# Designing a nanobody against an Icd-like protein

The target is the host cell division inhibitor Icd-like protein from Enterobacterales, possibly a single domain of it.

Target sequence: MAYSHSTQTRPEKTYQWRFLALNRSDMSAKCCRVSVEALTEHDARMVLAPFFILSFAGRLPVPEVANV

Starting nanobody, numbered sequentially rather than by an antibody scheme: QVQLQESGGGLVQAGGSLRLSCAASGTTNGIVLAGWYRQAPGKERELVASILGESRTNYADSVKGRFTISRDNAKNTVYLQMNSLKPEDTAVYYCAVLIPLRPGGNDLKLYWGQGTQVTVSS

Predicted structure:
């Protein structure tokens, strides 16, 4: 569909960003799977990057308001 | 369903102080990582302060010495004490918390607050 309505939210949509995350200060710790809802990958990484080494693992759509 | 309630924003004169709070509800799972982020009009969202666990903190250079992040595990609440505020600190402030989906689990999800306005006048 070339046109969609979003009457409840902002025009741009967010995504679910998935990462494998390794604690920078404890390299023996097991890797975590992390999900972040954000507009961009940069925003998602910004939250985690000070403390984790991140490997991109996916971008999933977030469900929108009802299909028309 | 995890929900975040932000509070403590408002209008303040330069040199003043505010304390932001972010309370997580809808879960008893502990916060693994929390942070405060801000976005001024026309700019990208930027890191202000974050805390991993109880004691590992990170601050943007522009706020070091003026802002302090802390947490209260019993209340599942994160705080940002903002002192010596400057007009440049004017922004919408967002909290974010990273919480396991299950107690002790290896699958974590980050939740964002809706934002609270901080306005610092000259």
């Amino acid at each position: 569909m070339a046109y969609s309505h979003s009457t409840q939210t902002r025009p741009e949509k967010t995504y679910q960003w998935r990462f494998l995350a390794l604690n920078r200060s404890d390299m023996s710790a097991k890797c975590c799977r992390v999900s972040v809802e954000a507009l961009t990958e940069h925003d998602a990484r910004m939250v985690l990057a000070p403390f984790f080494i991140l490997s991109f693992a996916g971008r999933l759509p977030v469900p929108e308001v009802a299909n028309v | 369903q995890v929900q975040l309630q932000e509070s403590g924003g408002g209008l303040v004169q330069a040199g003043g102080s505010l304390r932001l709070s972010c309370a997580a509800s809808g879960t008893t799972n502990g916060i693994v990582l929390a942070g405060w982020y801000r976005q001024a009009p026309g700019k990208e969202r930027e890191l202000v302060a974050s805390i991993l666990g109880e004691s590992r903190t990170n601050y943007a250079d522009s706020v070091k010495g003026r802002f302090t992040i802390s947490r209260d595990n019993a209340k599942n609440t994160v705080y940002l004490q903002m002192n010596s505020l400057k007009p440049e600190d004017t922004a919408v402030y967002y909290c974010a918390v990273l919480i396991p989906l299950r107690p002790g689990g290896n699958d974590l999800k980050l939740y964002w607050g809706q934002g609270t306005q901080v306005t610092v006048s000259s």

All structures here are predicted, and every verdict on binding is computed from them rather than measured.

1. The first variant combines L33F, I51M, L98M and N106S. Binder L33 rests on target F51 and F52, binder I51 and L98 only graze the surface, and binder N106 meets target K30 through R33. Does predicted binding drop? Yes, it drops, and the starting design remains our reference. S106 keeps only the backbone hydrogen bond to target R33, and binder D107 loses its salt bridge to that residue. A looser CDR3 loop may be responsible, though no substitution is tested alone.

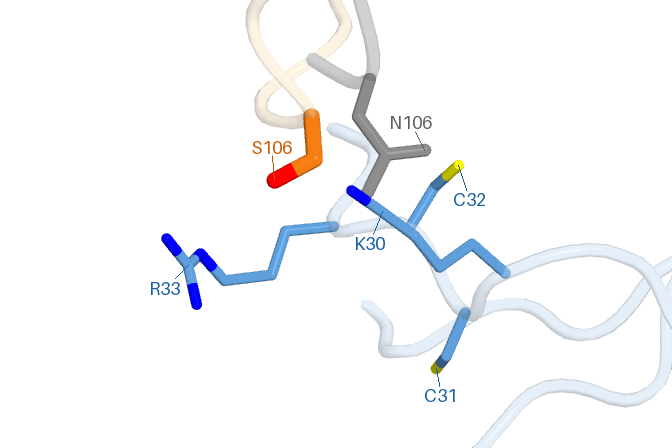
N106S beside target K30, C31, C32 and R33, with the old side chain gray, the new one orange and target residues blue. Only one of the repeated predictions is pictured each time, with dashes for its possible hydrogen bonds; the text counts only contacts that most of the models share.

2. Binder N58, in CDR2, lies against target P50 and F51. Would you agree that N58Y makes a better binder? The prediction disagrees: it is about equal, so the reference stays. Tyrosine touches the same residues, and its ring apparently adds little.

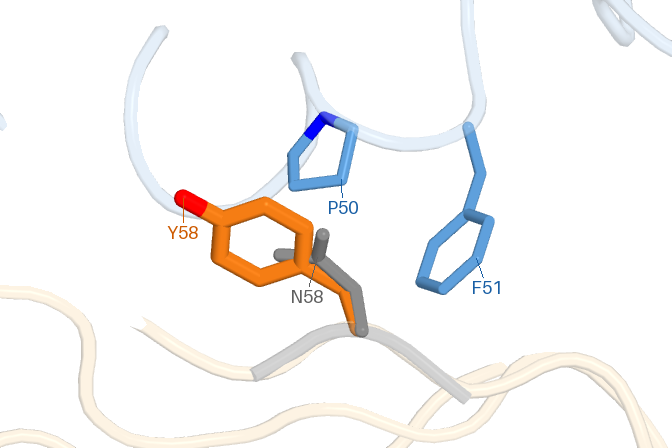
N58Y beside target P50 and F51.

3. Next come L33D, S50F, N58I and D107E. The first three positions all touch target F51, while binder D107 forms a salt bridge with target R33. Is the set deleterious? No, it is predicted to be neutral, and it is not kept. In a shifted pose, D33 nearly loses contact, F50 and I58 meet target F51, and E107 pairs with target R18 and hydrogen-bonds to S35. Gains and losses may cancel.

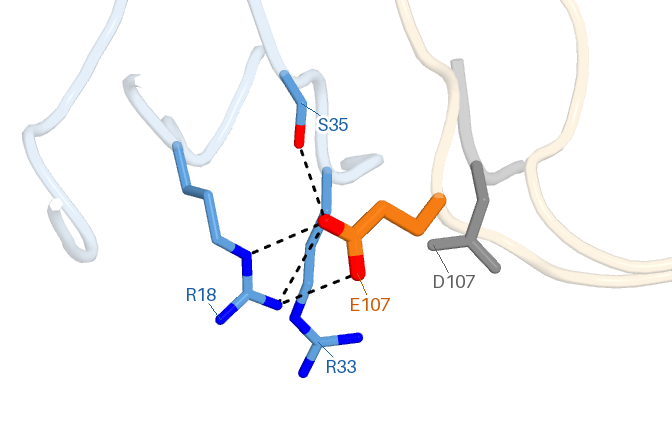
D107E with target R18, R33 and S35.

4. Binder N58 touches target P50 and F51, while L110 in CDR3 touches target V36 and V47 and pairs with the S35 backbone. Do N58W and L110T cost us anything? Yes, predicted binding weakens, and both are discarded. W58 keeps the same partners. T110 holds target V36 and bonds to the E37 backbone, but gives up V47 and S35. Losing leucine's hydrophobic reach is a plausible cause, although the tryptophan may contribute.

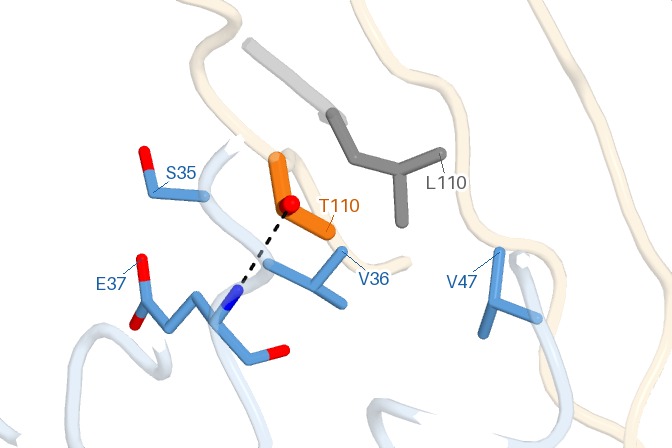
L110T among target S35, V36, E37 and V47.

5. Judge T57L with L98I. Binder T57 in CDR2 only brushes target F51, and L98 in CDR3 makes glancing contact with target V34, L48 and F52. Does predicted binding drop? No, it climbs, and this variant becomes the reference. L57 stays peripheral, while I98 settles against target V47 and L48. The pose shifts, and the backbone of binder L108 now pairs with target S35 and E37 instead of R33 and S35. Isoleucine may fit the hydrophobic helix surface better, but the two substitutions are not separated.

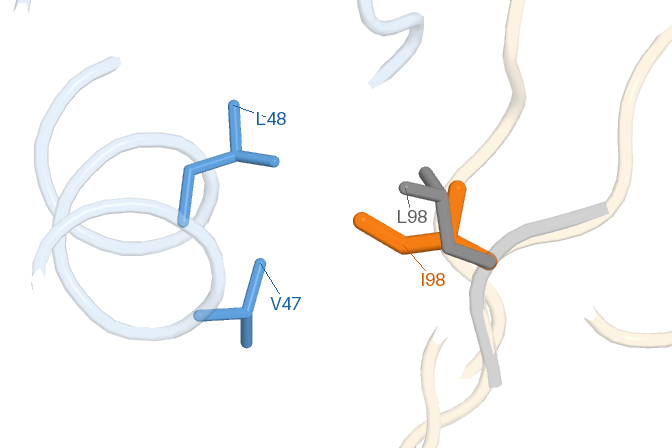
L98I near target V47 and L48, with the old binder laid onto the new pose.

6. Consider L33R, S50Y, I51V and K109R. Binder L33 touches target V47 and F51, binder S50 and, faintly, I51 also meet F51, and binder K109 forms a salt bridge with target E37. Is it fair to call this a better binder? No, it is predicted to bind worse and is set aside. The pose moves, R33 of the binder trades target V47 for a hydrogen bond to N23, and R109 leaves target E37 for Q16 and S35. Charge beside a hydrophobic patch could be unfavorable, though the earlier variant containing L33D holds level.

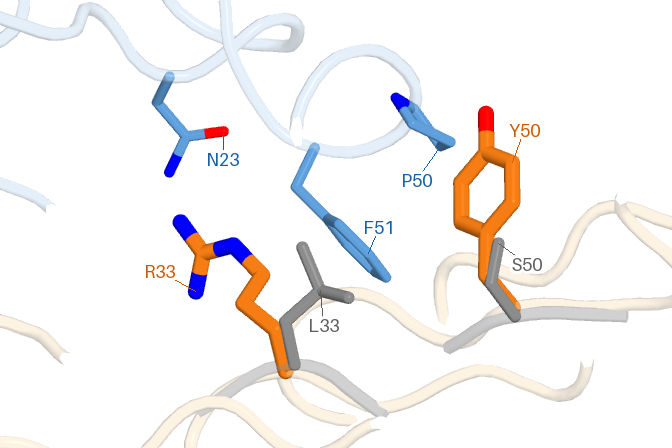
L33R and S50Y near target N23, P50 and F51, with the old binder overlaid on the new pose.

7. Binder R56 in CDR2 hydrogen-bonds to target N23 and S25 and leans on F51. Is R56T deleterious? No, it is neutral in the prediction, and the reference keeps arginine. Threonine retains the contact with target F51 without the hydrogen bonds, suggesting that they contribute little net binding.

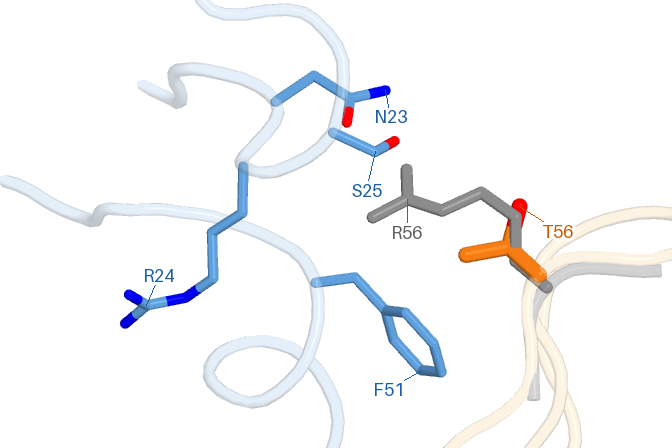
R56T with target N23, R24, S25 and F51.

8. R56N replaces the same arginine, with its links to target N23, S25 and F51, by a short amide. Does that cost anything? No, predicted binding holds, and the reference is unchanged. Again only the contact with target F51 survives. Water may satisfy those polar partners about as well as arginine does.

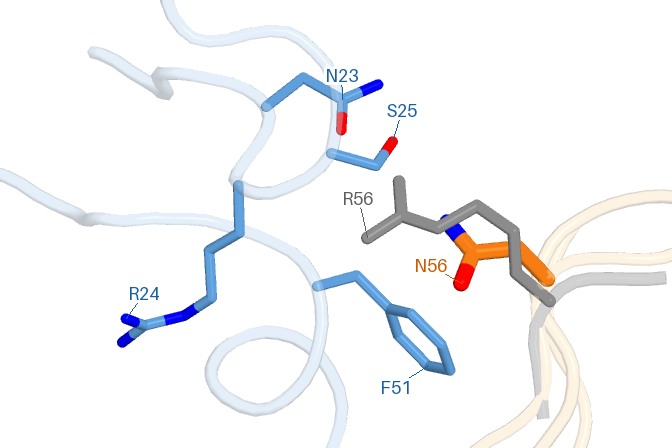
R56N with target N23, R24, S25 and F51.

9. Binder L108 lies against target V36 while its backbone pairs with S35 and E37. Judge L108V: does predicted binding fall? No, it rises, and V108 joins the reference. Its partners are unchanged, so the contacts alone do not explain the gain. A compact hydrophobic residue that favors extended backbones may suit this strand pairing.

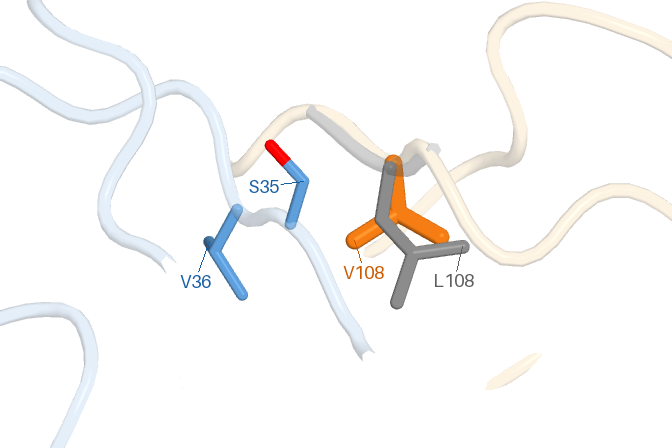
L108V beside target S35 and V36.

10. V108S puts a small polar side chain where valine touches target V36. Suppose we claim it binds better: agree or disagree? Disagree; predicted binding is far worse, so valine stays. Serine loses target V36, and its backbone pairing slips to R33 and S35 as the pose changes. The hydrophobic side chain probably helps hold the loop in register.

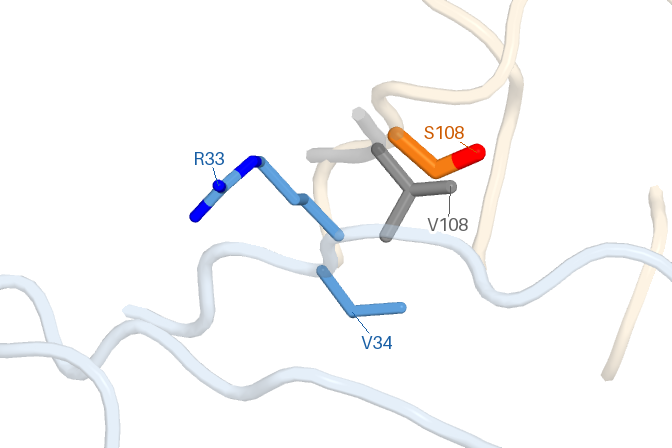
V108S near target R33 and V34, with the old binder superposed on the new pose.

11. V108R swaps that valine beside target V36 for a long, charged residue. Is it deleterious? Yes, severely so in the prediction, and it is rejected. R108 lies against target C32, and its backbone also slips to R33 and S35. Taken with serine and leucine, this suggests that the site prefers a side chain both compact and nonpolar.

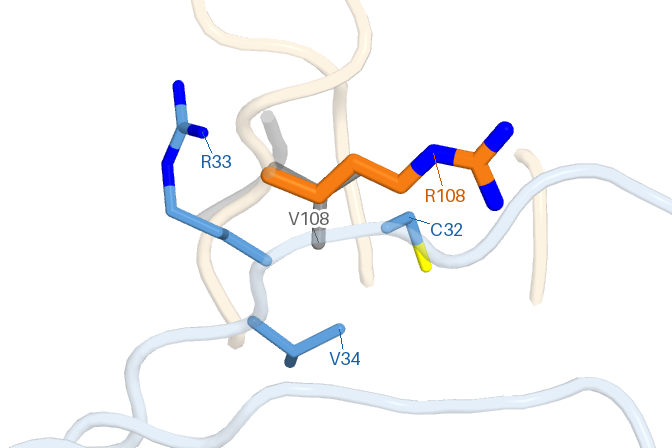
V108R near target C32, R33 and V34, with the old binder laid onto the new pose.

12. Now take S50D, L52R, L57W and L110I. Binder S50 and L52 touch target F51, with L52 also reaching F52. Binder L57 is peripheral, and L110 nestles against target A38, D43 and V47. Is there a cost? Yes, a large loss of predicted binding, and the reference stands. No reliable arrangement of the complex emerges, so new contacts cannot be read. Placing charges beside the target's phenylalanines is one possible cause.

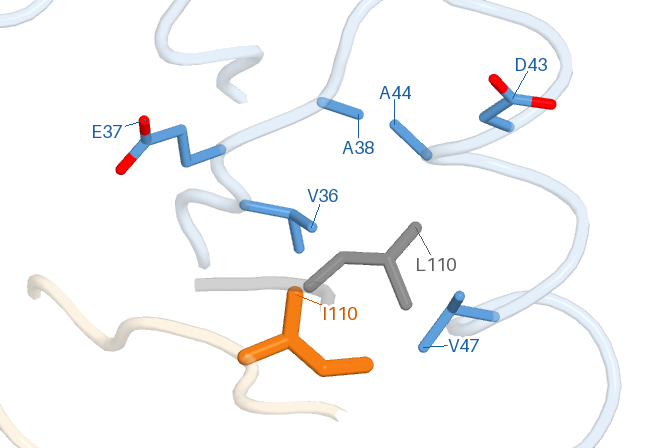
L110I with target V36, E37, A38, D43, A44 and V47.

13. Binder N106 hydrogen-bonds to the target backbone at R33 and S35. With N106M, does predicted binding drop? No, it holds steady, and asparagine is retained. Methionine keeps the backbone pairing with target S35 and exchanges the R33 bond for contact with V34, apparently an even trade.

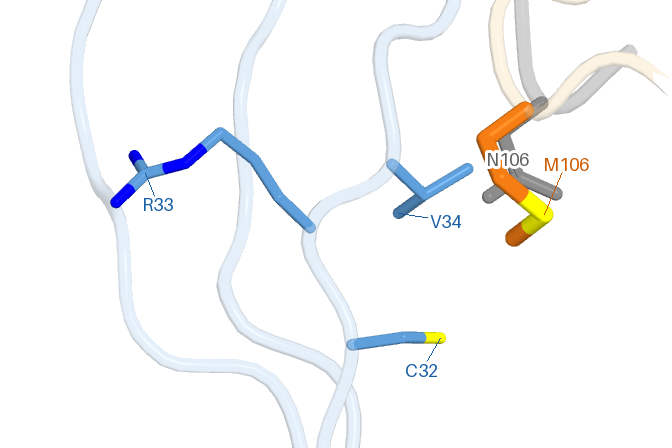
N106M beside target C32, R33 and V34.

14. Binder K109 forms a salt bridge with target E37. Would you agree that K109R alone improves on the reference? The prediction puts them about level, so lysine stays for now. Arginine makes the same salt bridge, suggesting that either positive side chain serves.

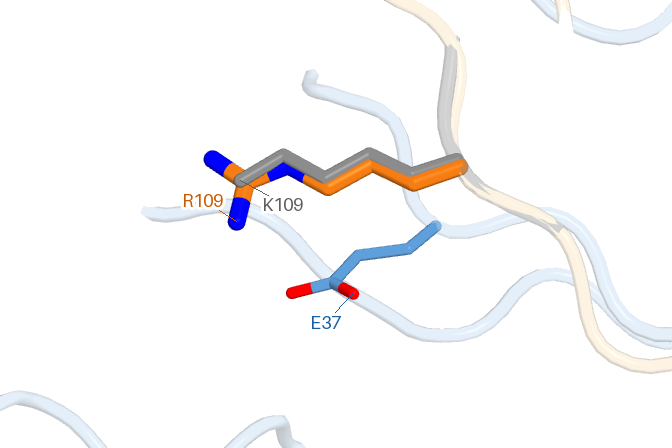
K109R beside target E37.

15. This variant carries S50Q, I51V, N58G and N106K. Binder S50, N58 and, marginally, I51 meet target F51, with N58 also on P50, while binder N106 bonds to target R33 and S35. Is the combination deleterious? Yes, predicted binding is worse, and it is dropped. Q50 adds contact with target P50 and a bond to the V47 backbone, but G58 and K106 hardly reach the target. Those losses may outweigh the additions.

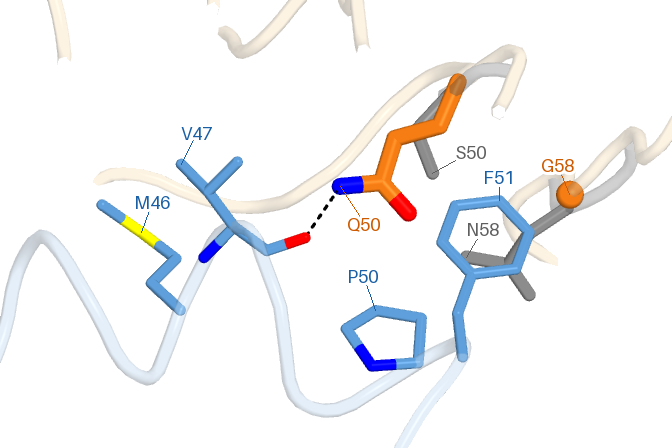
S50Q and N58G with target M46, V47, P50 and F51.

16. S50T adds a methyl group to the CDR2 serine that rests on target F51. Does it cost us anything? Yes, predicted binding declines, so serine remains. Threonine still touches target F51, and the contacts offer no explanation. Size alone seems insufficient, since the earlier variant containing S50F breaks even, albeit in another pose.

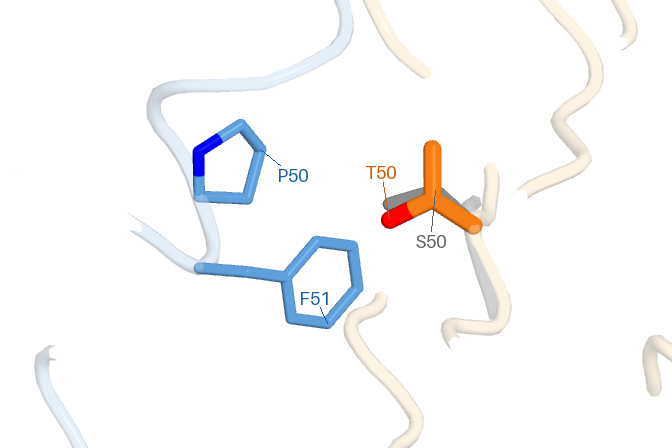
S50T beside target P50 and F51.

17. Judge N29F, G105W, D107P and K109R together. Binder N29 in CDR1 and G105 in CDR3 have no lasting contact, D107 skims target S35, and K109 pairs with target E37. Does predicted binding drop? No, it climbs, and all four enter the reference. W105 lies on target V34 and takes over backbone pairing with S35 from binder N106. P107 meets target Q16 and S35, R109 keeps the salt bridge, and F29 stays unengaged. Added hydrophobic contact and a proline-stiffened loop are plausible reasons, though neither is isolated.

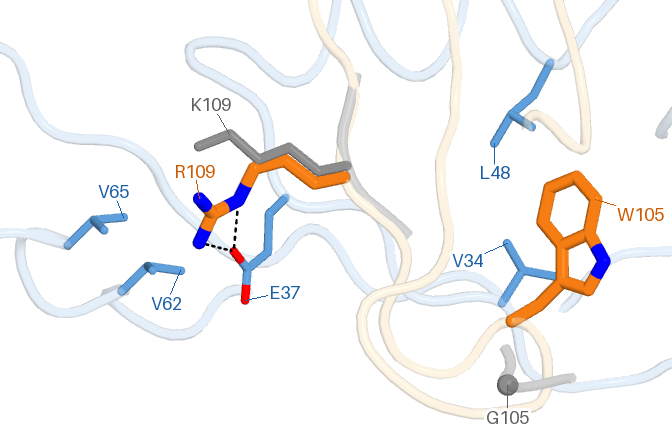
K109R and G105W with target V34, E37, L48, V62 and V65.

18. Consider L52I, R56L, N58I and V108I. The three CDR2 residues surround target F51, also reaching F52, N23, S25 and P50, while binder V108 sits on target V36. Would you agree that this variant binds better? The prediction says far worse, and the reference is kept. CDR2 loses much of its contact, and I108 moves to target C32, V34 and F52, its backbone slipping to R33 and S35. Isoleucine may be too bulky for the previous register, but the CDR2 changes could matter as much.

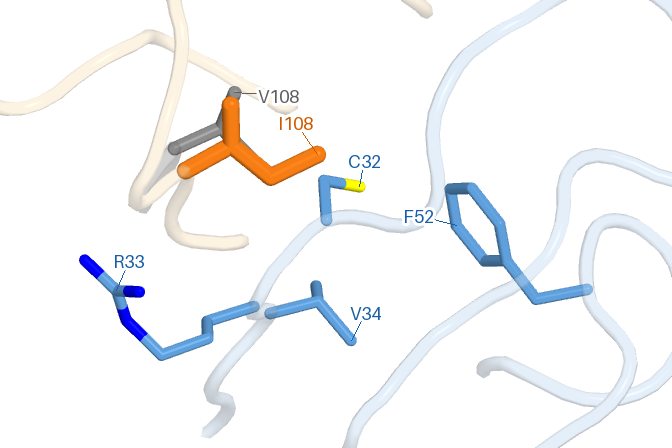
V108I near target C32, R33, V34 and F52, with the old binder overlaid on the new pose.

The best design overall is variant 17, which carries N29F, T57L, L98I, G105W, D107P, L108V and K109R. It has a confidently modelled interface and is predicted to bind far better than the start.

Final sequence: QVQLQESGGGLVQAGGSLRLSCAASGTTFGIVLAGWYRQAPGKERELVASILGESRLNYADSVKGRFTISRDNAKNTVYLQMNSLKPEDTAVYYCAVIIPLRPGWNPVRLYWGQGTQVTVSS

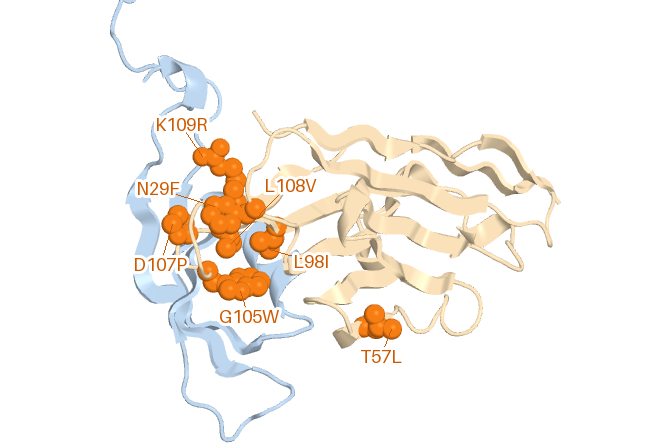
The final complex, with the target pale blue, the binder pale orange and side chains that differ from the start as orange spheres.

Against this target, the predictions favor a CDR3 that runs along the strand from V34 to E37, pairing through the backbone at binder positions 105, 108 and 110. The clearest preference is for compact, nonpolar valine at 108, against target V36. Around it, the best design places W105 on target V34, P107 by Q16 and S35, and L110 against A38, D43 and V47. Either lysine or arginine at 109 can pair with target E37.

The predictions also favor covering the target's hydrophobic surface from M46 to F52. Binder I98 and framework residues Y37 and W112 meet the helix, while L33, S50, L52, R56 and N58 gather around target F51. Position 56 tolerates shorter polar residues, 58 accepts tyrosine and 106 accepts methionine, each in the design where it is tried.

The predictions argue against serine or arginine at binder position 108 and threonine at 50. With less certainty, because the substitutions come in groups, they also disfavor replacing L110, adding charges at 50 and 52, and thinning the CDR2 contacts around target F51.